# Sequence changes in a minibinder against a mycobacterial WYL domain protein

The target was a WYL domain-containing protein from Mycobacteriaceae.

Target sequence: MRSGPDTSLFDPDTADPSLPTATLLIDRSASWMFDYYPLRVLKEFPDGSCEASMTYASEQWMTRFVLGFGAAVRVLAPAGLAEQVRQSASAALAAYRVGIDSAGE

Starting minibinder sequence: SEEKKKRFEKLKRWFNGSIRSEFADLIELVEDEKKKKEANELLEGVKKGFEKGKVKEVAEFLEEILEKAKNVDENHVKLLRSFLKQVKSLL

Structure prediction before any mutation:
């Protein structure tokens, strides 16, 4: 009964339904997030990972939020947010490769 | 009550974790510099109210911030009114 994360205070049913909501796949290594962020558990998996939802106001904010967790958090939906996260990660990676590519020449 | 204290501590963690930055984003969109400065001071007051365990003070400051920023961005206002509603439920 009390084994899961406590998300009762930010239930989508109590939030404005017109707000965007992301579905996130959260790895076991990031399970601490449920103590700090308004995540609602949707589904738990045997390996300790879970799907969770989180409402947000802007895609830019949510993109930065997700990227802060590296590979431990993935956006499953909506597709537009997932693509924005992918593009931002690619741009960040490219910035690091500029220095490496130059040195390798 | 013990349940209300537990819920208040959860709201404090959510505020410090992410909701404060959502409020900060909303406040940055306020065009009136006087209202923006006042809202930022109120936001610091919310943080201190959470630290002191003062539920009514937290709710009052949050409501003042949202009044100053009510027409700035619909999605931020909706999200943050939902948070305020959770705080008010503890009064």
């Amino acid at each position: 009964m009390r084994s899961g994360p406590d998300t009762s205070l930010f239930d989508p049913d109590t939030a404005d339904p017109s707000l965007p909501t992301a579905t996130l796949l959260i790895d076991r290594s990031a399970s601490w997030m449920f103590d700090y962020y308004p995540l609602r558990v949707l589904k738990e998996f045997p390996d300790g990972s879970c799907e969770a939802s989180m409402t947000y106001a802007s895609e830019q904010w949510m993109t930065r939020f997700v990227l802060g967790f590296g590979a431990a958090v993935r956006v499953l939906a909506p597709a537009g947010l997932a693509e924005q996260v992918r593009q931002s990660a690619s741009a960040a990676l490219a910035a690091y490769r500029v220095g490496i590519d130059s040195a390798g020449e | 009550s013990e349940e209300k204290k537990k819920r208040f501590e959860k709201l404090k963690r959510w505020f410090n974790g992410s909701i404060r930055s959502e409020f900060a984003d909303l406040i940055e969109l306020v065009e009136d510099e006087k209202k923006k400065k006042e809202a930022n001071e109120l936001l610091e007051g919310v943080k201190k109210g959470f630290e002191k365990g003062k539920v009514k003070e937290v709710a009052e400051f949050l409501e003042e911030i949202l009044e100053k920023a009510k027409n700035v961005d619909e999605n931020h206002v909706k999200l943050l009114r939902s948070f305020l509603k959770q705080v008010k439920s503890l009064l």

All structures and binding changes described here were predicted by computation, not observed in experiments.

## Design 1: Arg13 to His, Ser18 to Arg, Ile19 to Ala, Leu79 to Met

In the starting binder, Arg13 hydrogen-bonded to the backbone of target Asp35. Binder Ser18 lay against target Tyr37 and Trp61, Ile19 against target Phe10, and Leu79 against target Leu19, Thr55 and Tyr56. The design ranked far lower than the start, which remained the parent sequence. The binder could not be placed reliably, leaving no contacts to explain the loss.

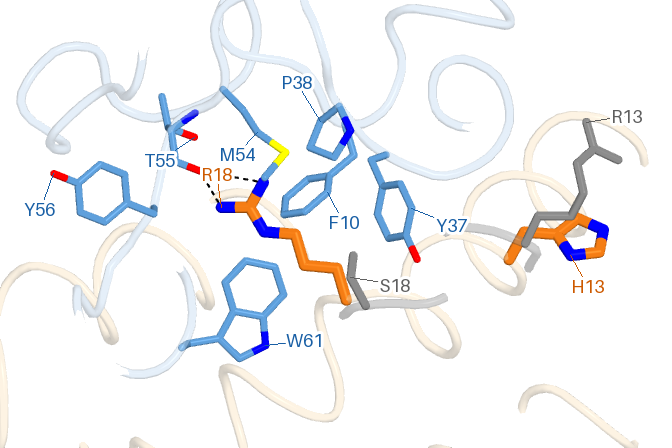
Ser18 to Arg and Arg13 to His, with old side chains in gray, new ones in orange, and target residues including Tyr37 and Trp61 in blue. Each close-up shows one of several predicted models, with close polar atoms joined by dashes; the text follows the consensus of the predictions, so the two can differ.

## Design 2: Lys10 to Leu, Glu22 to Asp

Lys10, in the binder's first helix, hydrogen-bonded to the backbone of target Phe34, and Glu22, in the second, rested on target Trp61. The result was a predicted loss. Asp22 still met that ring, but Leu10 had no lasting contact. Losing the lysine's bond may have contributed.

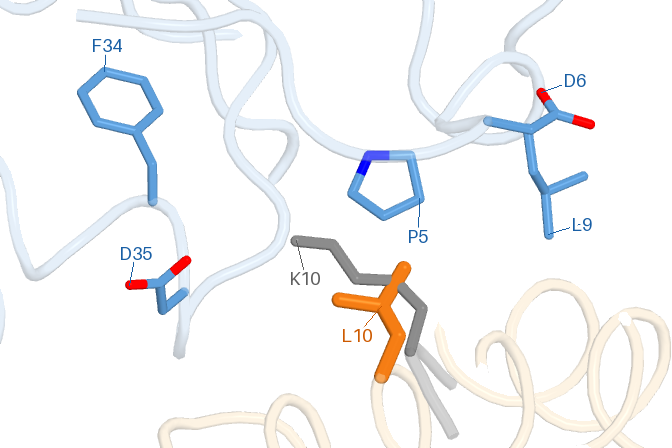
Lys10 to Leu, near target Leu9, Phe34 and Asp35.

## Design 3: Arg13 to Glu, Glu22 to Leu

Binder Arg13 had bonded to the backbone of target Asp35, and Glu22 had touched target Trp61. This pair came out far behind in the prediction. Leu22 stayed on the tryptophan, while Glu13 only grazed target Asp35 and Tyr36. A negative charge beside that aspartate was plausibly repelled.

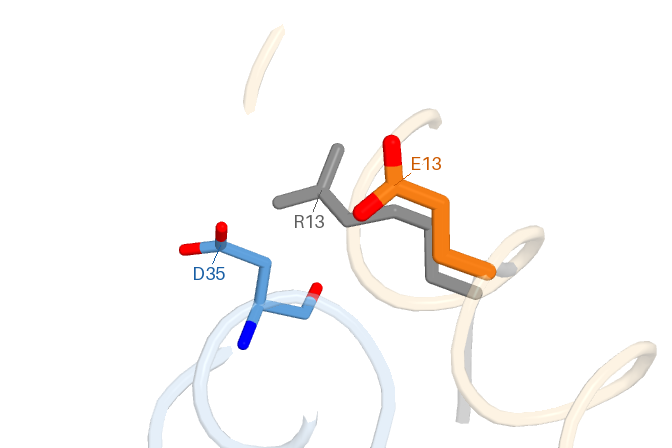
Arg13 to Glu, beside target Asp35.

## Design 4: Leu79 to Tyr, Gln86 to Trp

In the binder's fifth helix, Leu79 contacted target Leu19, Thr55 and Tyr56, and Gln86 contacted target Leu9. The design ranked about level with the parent sequence and was not kept. Both rings preserved those contacts, with Tyr79 adding target Ala57 and Trp86 adding target Phe10. There seemed to be room for bulk, but no net reward.

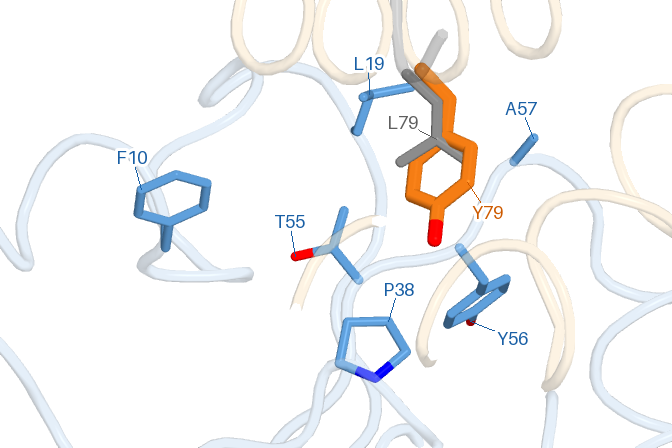
Leu79 to Tyr, among target Leu19, Thr55, Tyr56 and Ala57.

## Design 5: Glu22 to Asp, Phe83 to Tyr

Binder Glu22 lay on target Trp61, whereas Phe83 had no stable target partner. The changes were computed to be unfavorable. Asp22 kept the ring contact and Tyr83 found no steady partner. Binder Ser82 and Gln86 engaged target Thr14, the latter leaving target Leu9. Either that shift or the shorter acid, shared with design 2, could have been responsible.

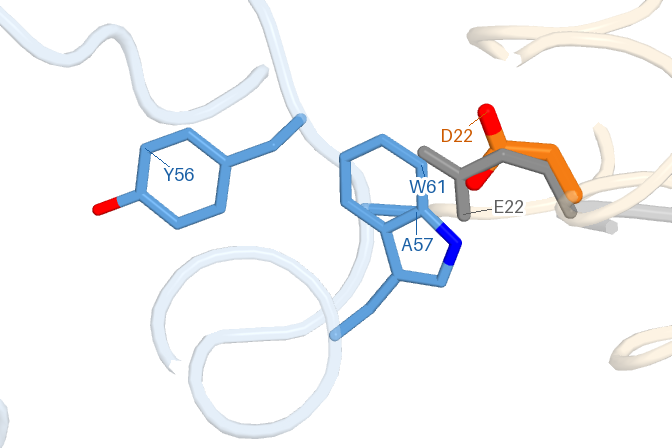
Glu22 to Asp, with target Tyr56, Ala57 and Trp61.

## Design 6: Glu3 to Lys, Glu22 to Gln

Binder Glu3 made no persistent contact, and Glu22 leaned on target Trp61. The design ranked higher and became the parent sequence. Gln22 stayed on the ring and added a hydrogen bond to the backbone of target Ala57, while Lys3 remained unengaged. An amide can donate a hydrogen bond where a carboxylate cannot, a likely source of the gain, although neither change was tested alone.

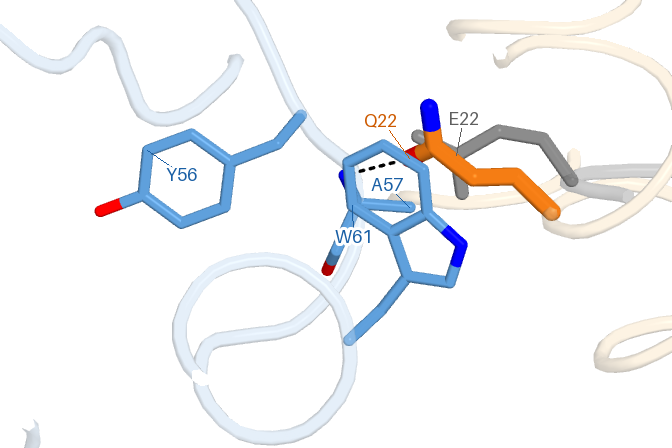
Glu22 to Gln, with target Tyr56, Ala57 and Trp61.

## Design 7: Lys10 to Phe, Arg13 to Lys

In the new parent sequence, Lys10 bonded to the backbone of target Phe34 and Arg13 lay against target Tyr36. A predicted loss followed. Phe10 of the binder reached target Leu9, Phe10 and Asp35, and Lys13 kept the tyrosine contact. However, binder Trp14 lost its hold on target Leu9 and Tyr37, suggesting that the new ring competed with it for space.

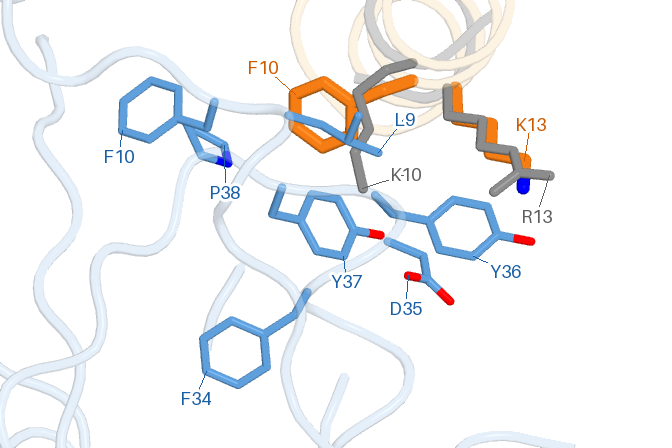
Lys10 to Phe and Arg13 to Lys, near target Leu9, Phe10, Asp35 and Tyr36.

## Design 8: Ser21 to Leu, Asn75 to Tyr

Binder Ser21 hydrogen-bonded to target Trp61, and Asn75 sat against target Leu19 and Ala57. Replacing them was computed to be strongly unfavorable. Tyr75 retained its neighbors, but Leu21 scarcely reached the tryptophan, and binder Gln22 lost its bond to target Ala57. Leucine lacks serine's hydroxyl, and its bulk may have disturbed the adjacent glutamine.

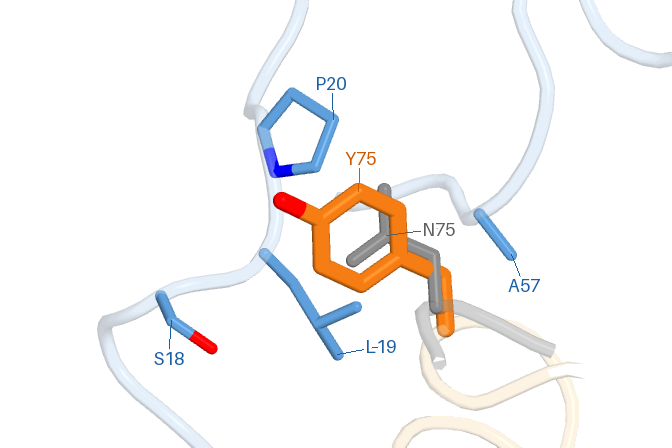
Asn75 to Tyr, near target Leu19, Pro20 and Ala57.

## Design 9: Ser21 to Leu, Phe83 to Tyr

In the parent sequence, Ser21 bonded to target Trp61 and Phe83 now touched target Leu9. The design ranked far lower. Leu21 again only brushed the tryptophan, binder Gln22 again lost its backbone bond, and Tyr83 held no steady contact. The repeated pattern pointed to Leu21, without isolating it.

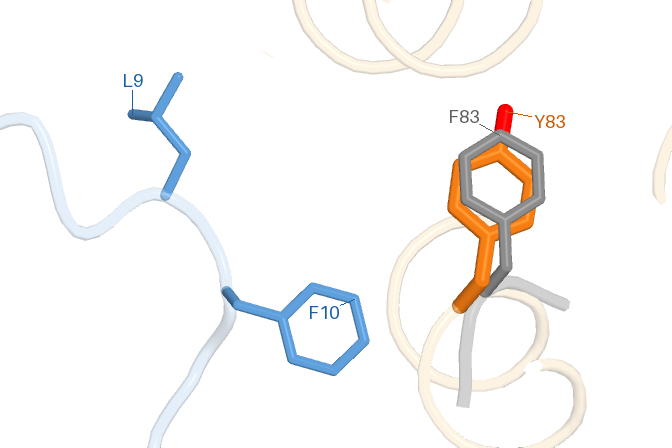
Phe83 to Tyr, beside target Leu9 and Phe10.

## Design 10: Asn75 to Lys, Lys78 to Gly

Binder Asn75 contacted target Leu19 and Ala57. Lys78 lay along a target loop, touching its Asp16 and Leu19 and hydrogen-bonding to its Ser18. The design came out behind in the prediction. Both new residues made only marginal contact, which probably loosened the grip on that loop. Glycine may also have destabilized the helix.

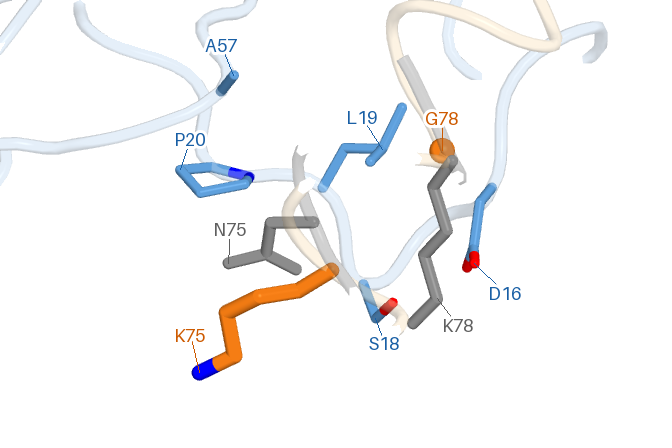
Asn75 to Lys and Lys78 to Gly, with target Asp16, Ser18, Leu19 and Ala57.

## Design 11: Lys10 to Arg, Ser21 to Asp, Gln22 to Met, Ser82 to Asn

Binder Lys10, Ser21 and Gln22 hydrogen-bonded to target Phe34, Trp61 and Ala57, respectively, while Ser82 skimmed target Phe10 and Thr14. The predicted loss was large. Met22 still lay on the tryptophan, but Arg10, Asp21 and Asn82 hardly met the target. The missing hydrogen bonds likely outweighed contacts gained by binder Lys78 and Leu79.

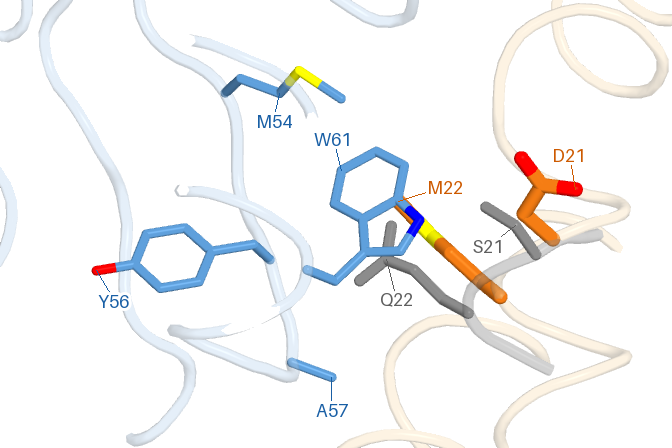
Gln22 to Met and Ser21 to Asp, near target Ala57 and Trp61.

## Design 12: Ser82 to Pro, Gln86 to Asn

Binder Ser82 made only glancing contacts, while Gln86 touched target Leu9 and bonded to its backbone. This design ranked lower. Pro82 met that leucine, but the shorter Asn86 lost the bond, and binder Trp14 and Gln22 lost their bonds to the target backbone too. Proline may have distorted the helix and shifted the binder.

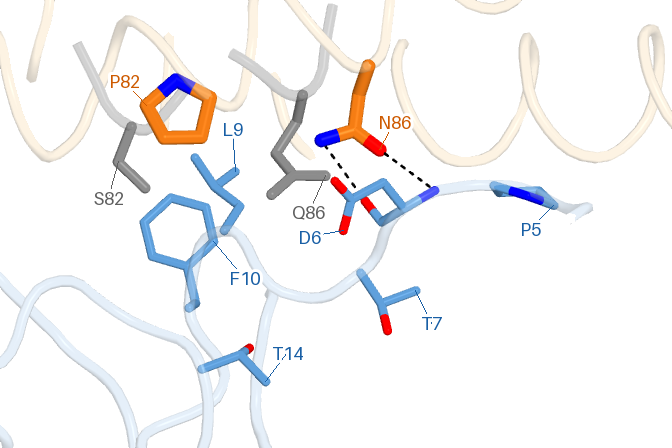
Gln86 to Asn and Ser82 to Pro, near target Leu9, Phe10 and Thr14.

## Design 13: Leu79 to Ile, Gln86 to Met

In the parent sequence, Leu79 rested on target Phe10 and Gln86 bonded to the backbone of target Leu9. The pair was computed to be unfavorable. Ile79 instead faced target Leu19, Tyr56 and Ala57, Met86 merely grazed target Thr14, and binder Phe83 left target Leu9. Weaker engagement of target Leu9 and Phe10 was a plausible cause.

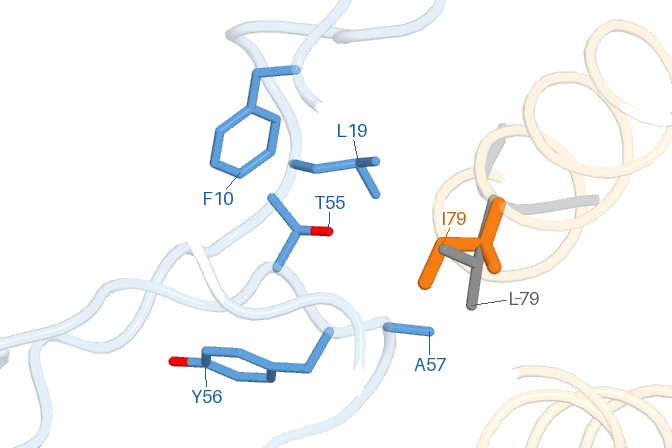
Leu79 to Ile, among target Phe10, Leu19, Tyr56 and Ala57.

## Design 14: Asn75 to Gln, Leu79 to Ile

Binder Asn75 touched target Leu19 and Ala57, and Leu79 touched target Phe10. The prediction put this design behind. Gln75 added target Pro20, Ile79 traded the phenylalanine for target Leu19, Thr55, Tyr56 and Ala57, and binder Lys78 left target Asp16. As in design 13, the branched isoleucine may have suited this helical site less well.

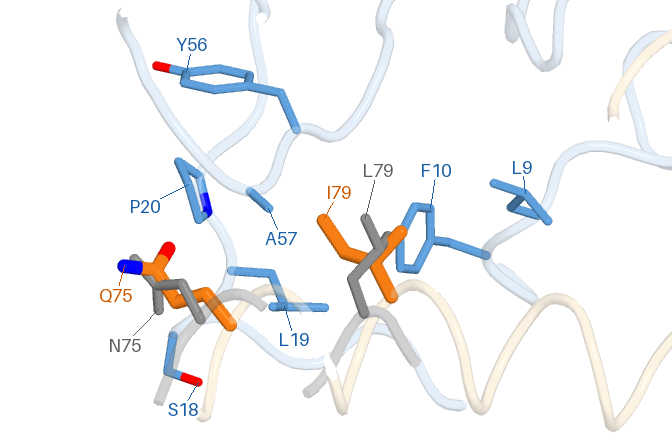
Asn75 to Gln and Leu79 to Ile, near target Phe10, Leu19, Pro20 and Ala57.

## Design 15: Gln22 to Met, Asn75 to Asp

Binder Gln22 bonded to the backbone of target Ala57 and lay on target Trp61, while Asn75 met target Leu19 and Ala57. The changes gave a predicted loss. Both replacements kept the packing, but methionine could not supply the hydrogen bond. Placing a charged aspartate against nonpolar side chains may have added to the cost.

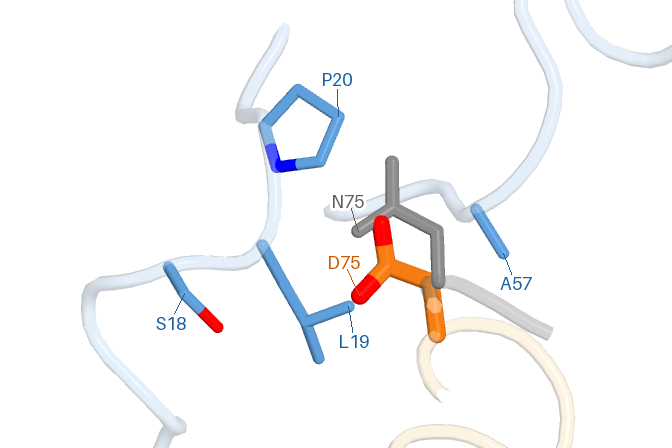
Asn75 to Asp, near target Leu19, Pro20 and Ala57.

## Design 16: Trp14 to Glu, Lys35 to Thr, Ser82 to Leu, Gln86 to Ser

Binder Trp14 covered target Ser8, Leu9, Phe10, Tyr37 and Pro38, and bonded to the tyrosine's backbone. Binder Lys35 had no regular partner, Ser82 skimmed target Phe10 and Thr14, and Gln86 bonded to the backbone of target Leu9. The design came out ahead in the prediction, and all four changes were kept.

Glu14 retained target Phe10, Tyr37 and Pro38 without the hydrogen bond, and Thr35 stayed unengaged. Leu82 settled on target Pro12 and Ala15, while Ser86 preserved the backbone bond and also touched target Phe10. Binder Arg7 now reached target Leu9. Leucine plausibly suited its small nonpolar patch, and removing tryptophan may have let the target's N-terminal segment resettle, but no single change could be credited.

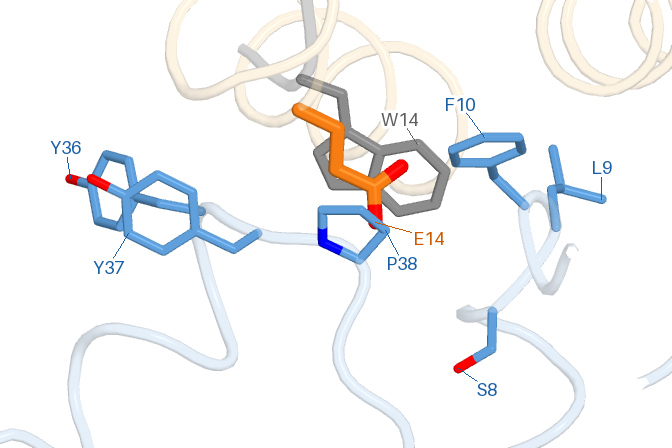
Trp14 to Glu, among target Leu9, Phe10, Tyr37 and Pro38.

## The final sequence

Design 16 was the best overall and ranked higher than the start, with a confidently predicted interface. It carried Glu3 to Lys, Trp14 to Glu, Glu22 to Gln, Lys35 to Thr, Ser82 to Leu and Gln86 to Ser. In this complex, binder Lys3 and Arg7 both formed salt bridges with target Asp6.

Final sequence: SEKKKKRFEKLKREFNGSIRSQFADLIELVEDEKTKKEANELLEGVKKGFEKGKVKEVAEFLEEILEKAKNVDENHVKLLRLFLKSVKSLL

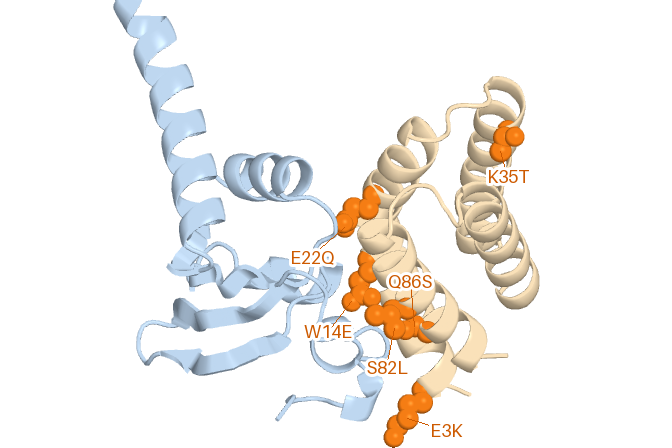
The final complex, with the target in pale blue, the binder in pale orange and side chains that differ from the start as orange spheres.

## What the predictions favored for this target

Because changes always came in groups, these preferences were inferences. The clearest lay around target Trp61, where the predictions favored neutral hydrogen-bonding side chains: binder Ser21 for the ring and Gln22 for the nearby backbone of target Ala57. Binder Asp25, never varied, paired with target Arg64.

Along the fifth helix, they favored nonpolar Leu79, Leu82 and Phe83 over target Phe10, Pro12, Ala15 and Leu19. Polar binder residues flanked this patch: compact Asn75, Lys78 bonding to target Ser18, and a Ser or Gln at 86 bonding to the backbone of target Leu9. In the first helix, basic residues at 3, 7, 10 and 13 faced the regions around target Asp6 and Asp35, and position 14 did not have to be aromatic.

Designs ranked lowest when they replaced binder Ser21 or gave up the positive charge at 13. The predictions also argued against Asp, Leu or Met at 22, replacing Lys10 or Asn75, Ile at 79, Tyr at 83, and glycine or proline within the fifth helix. Added contacts alone did not ensure a predicted gain.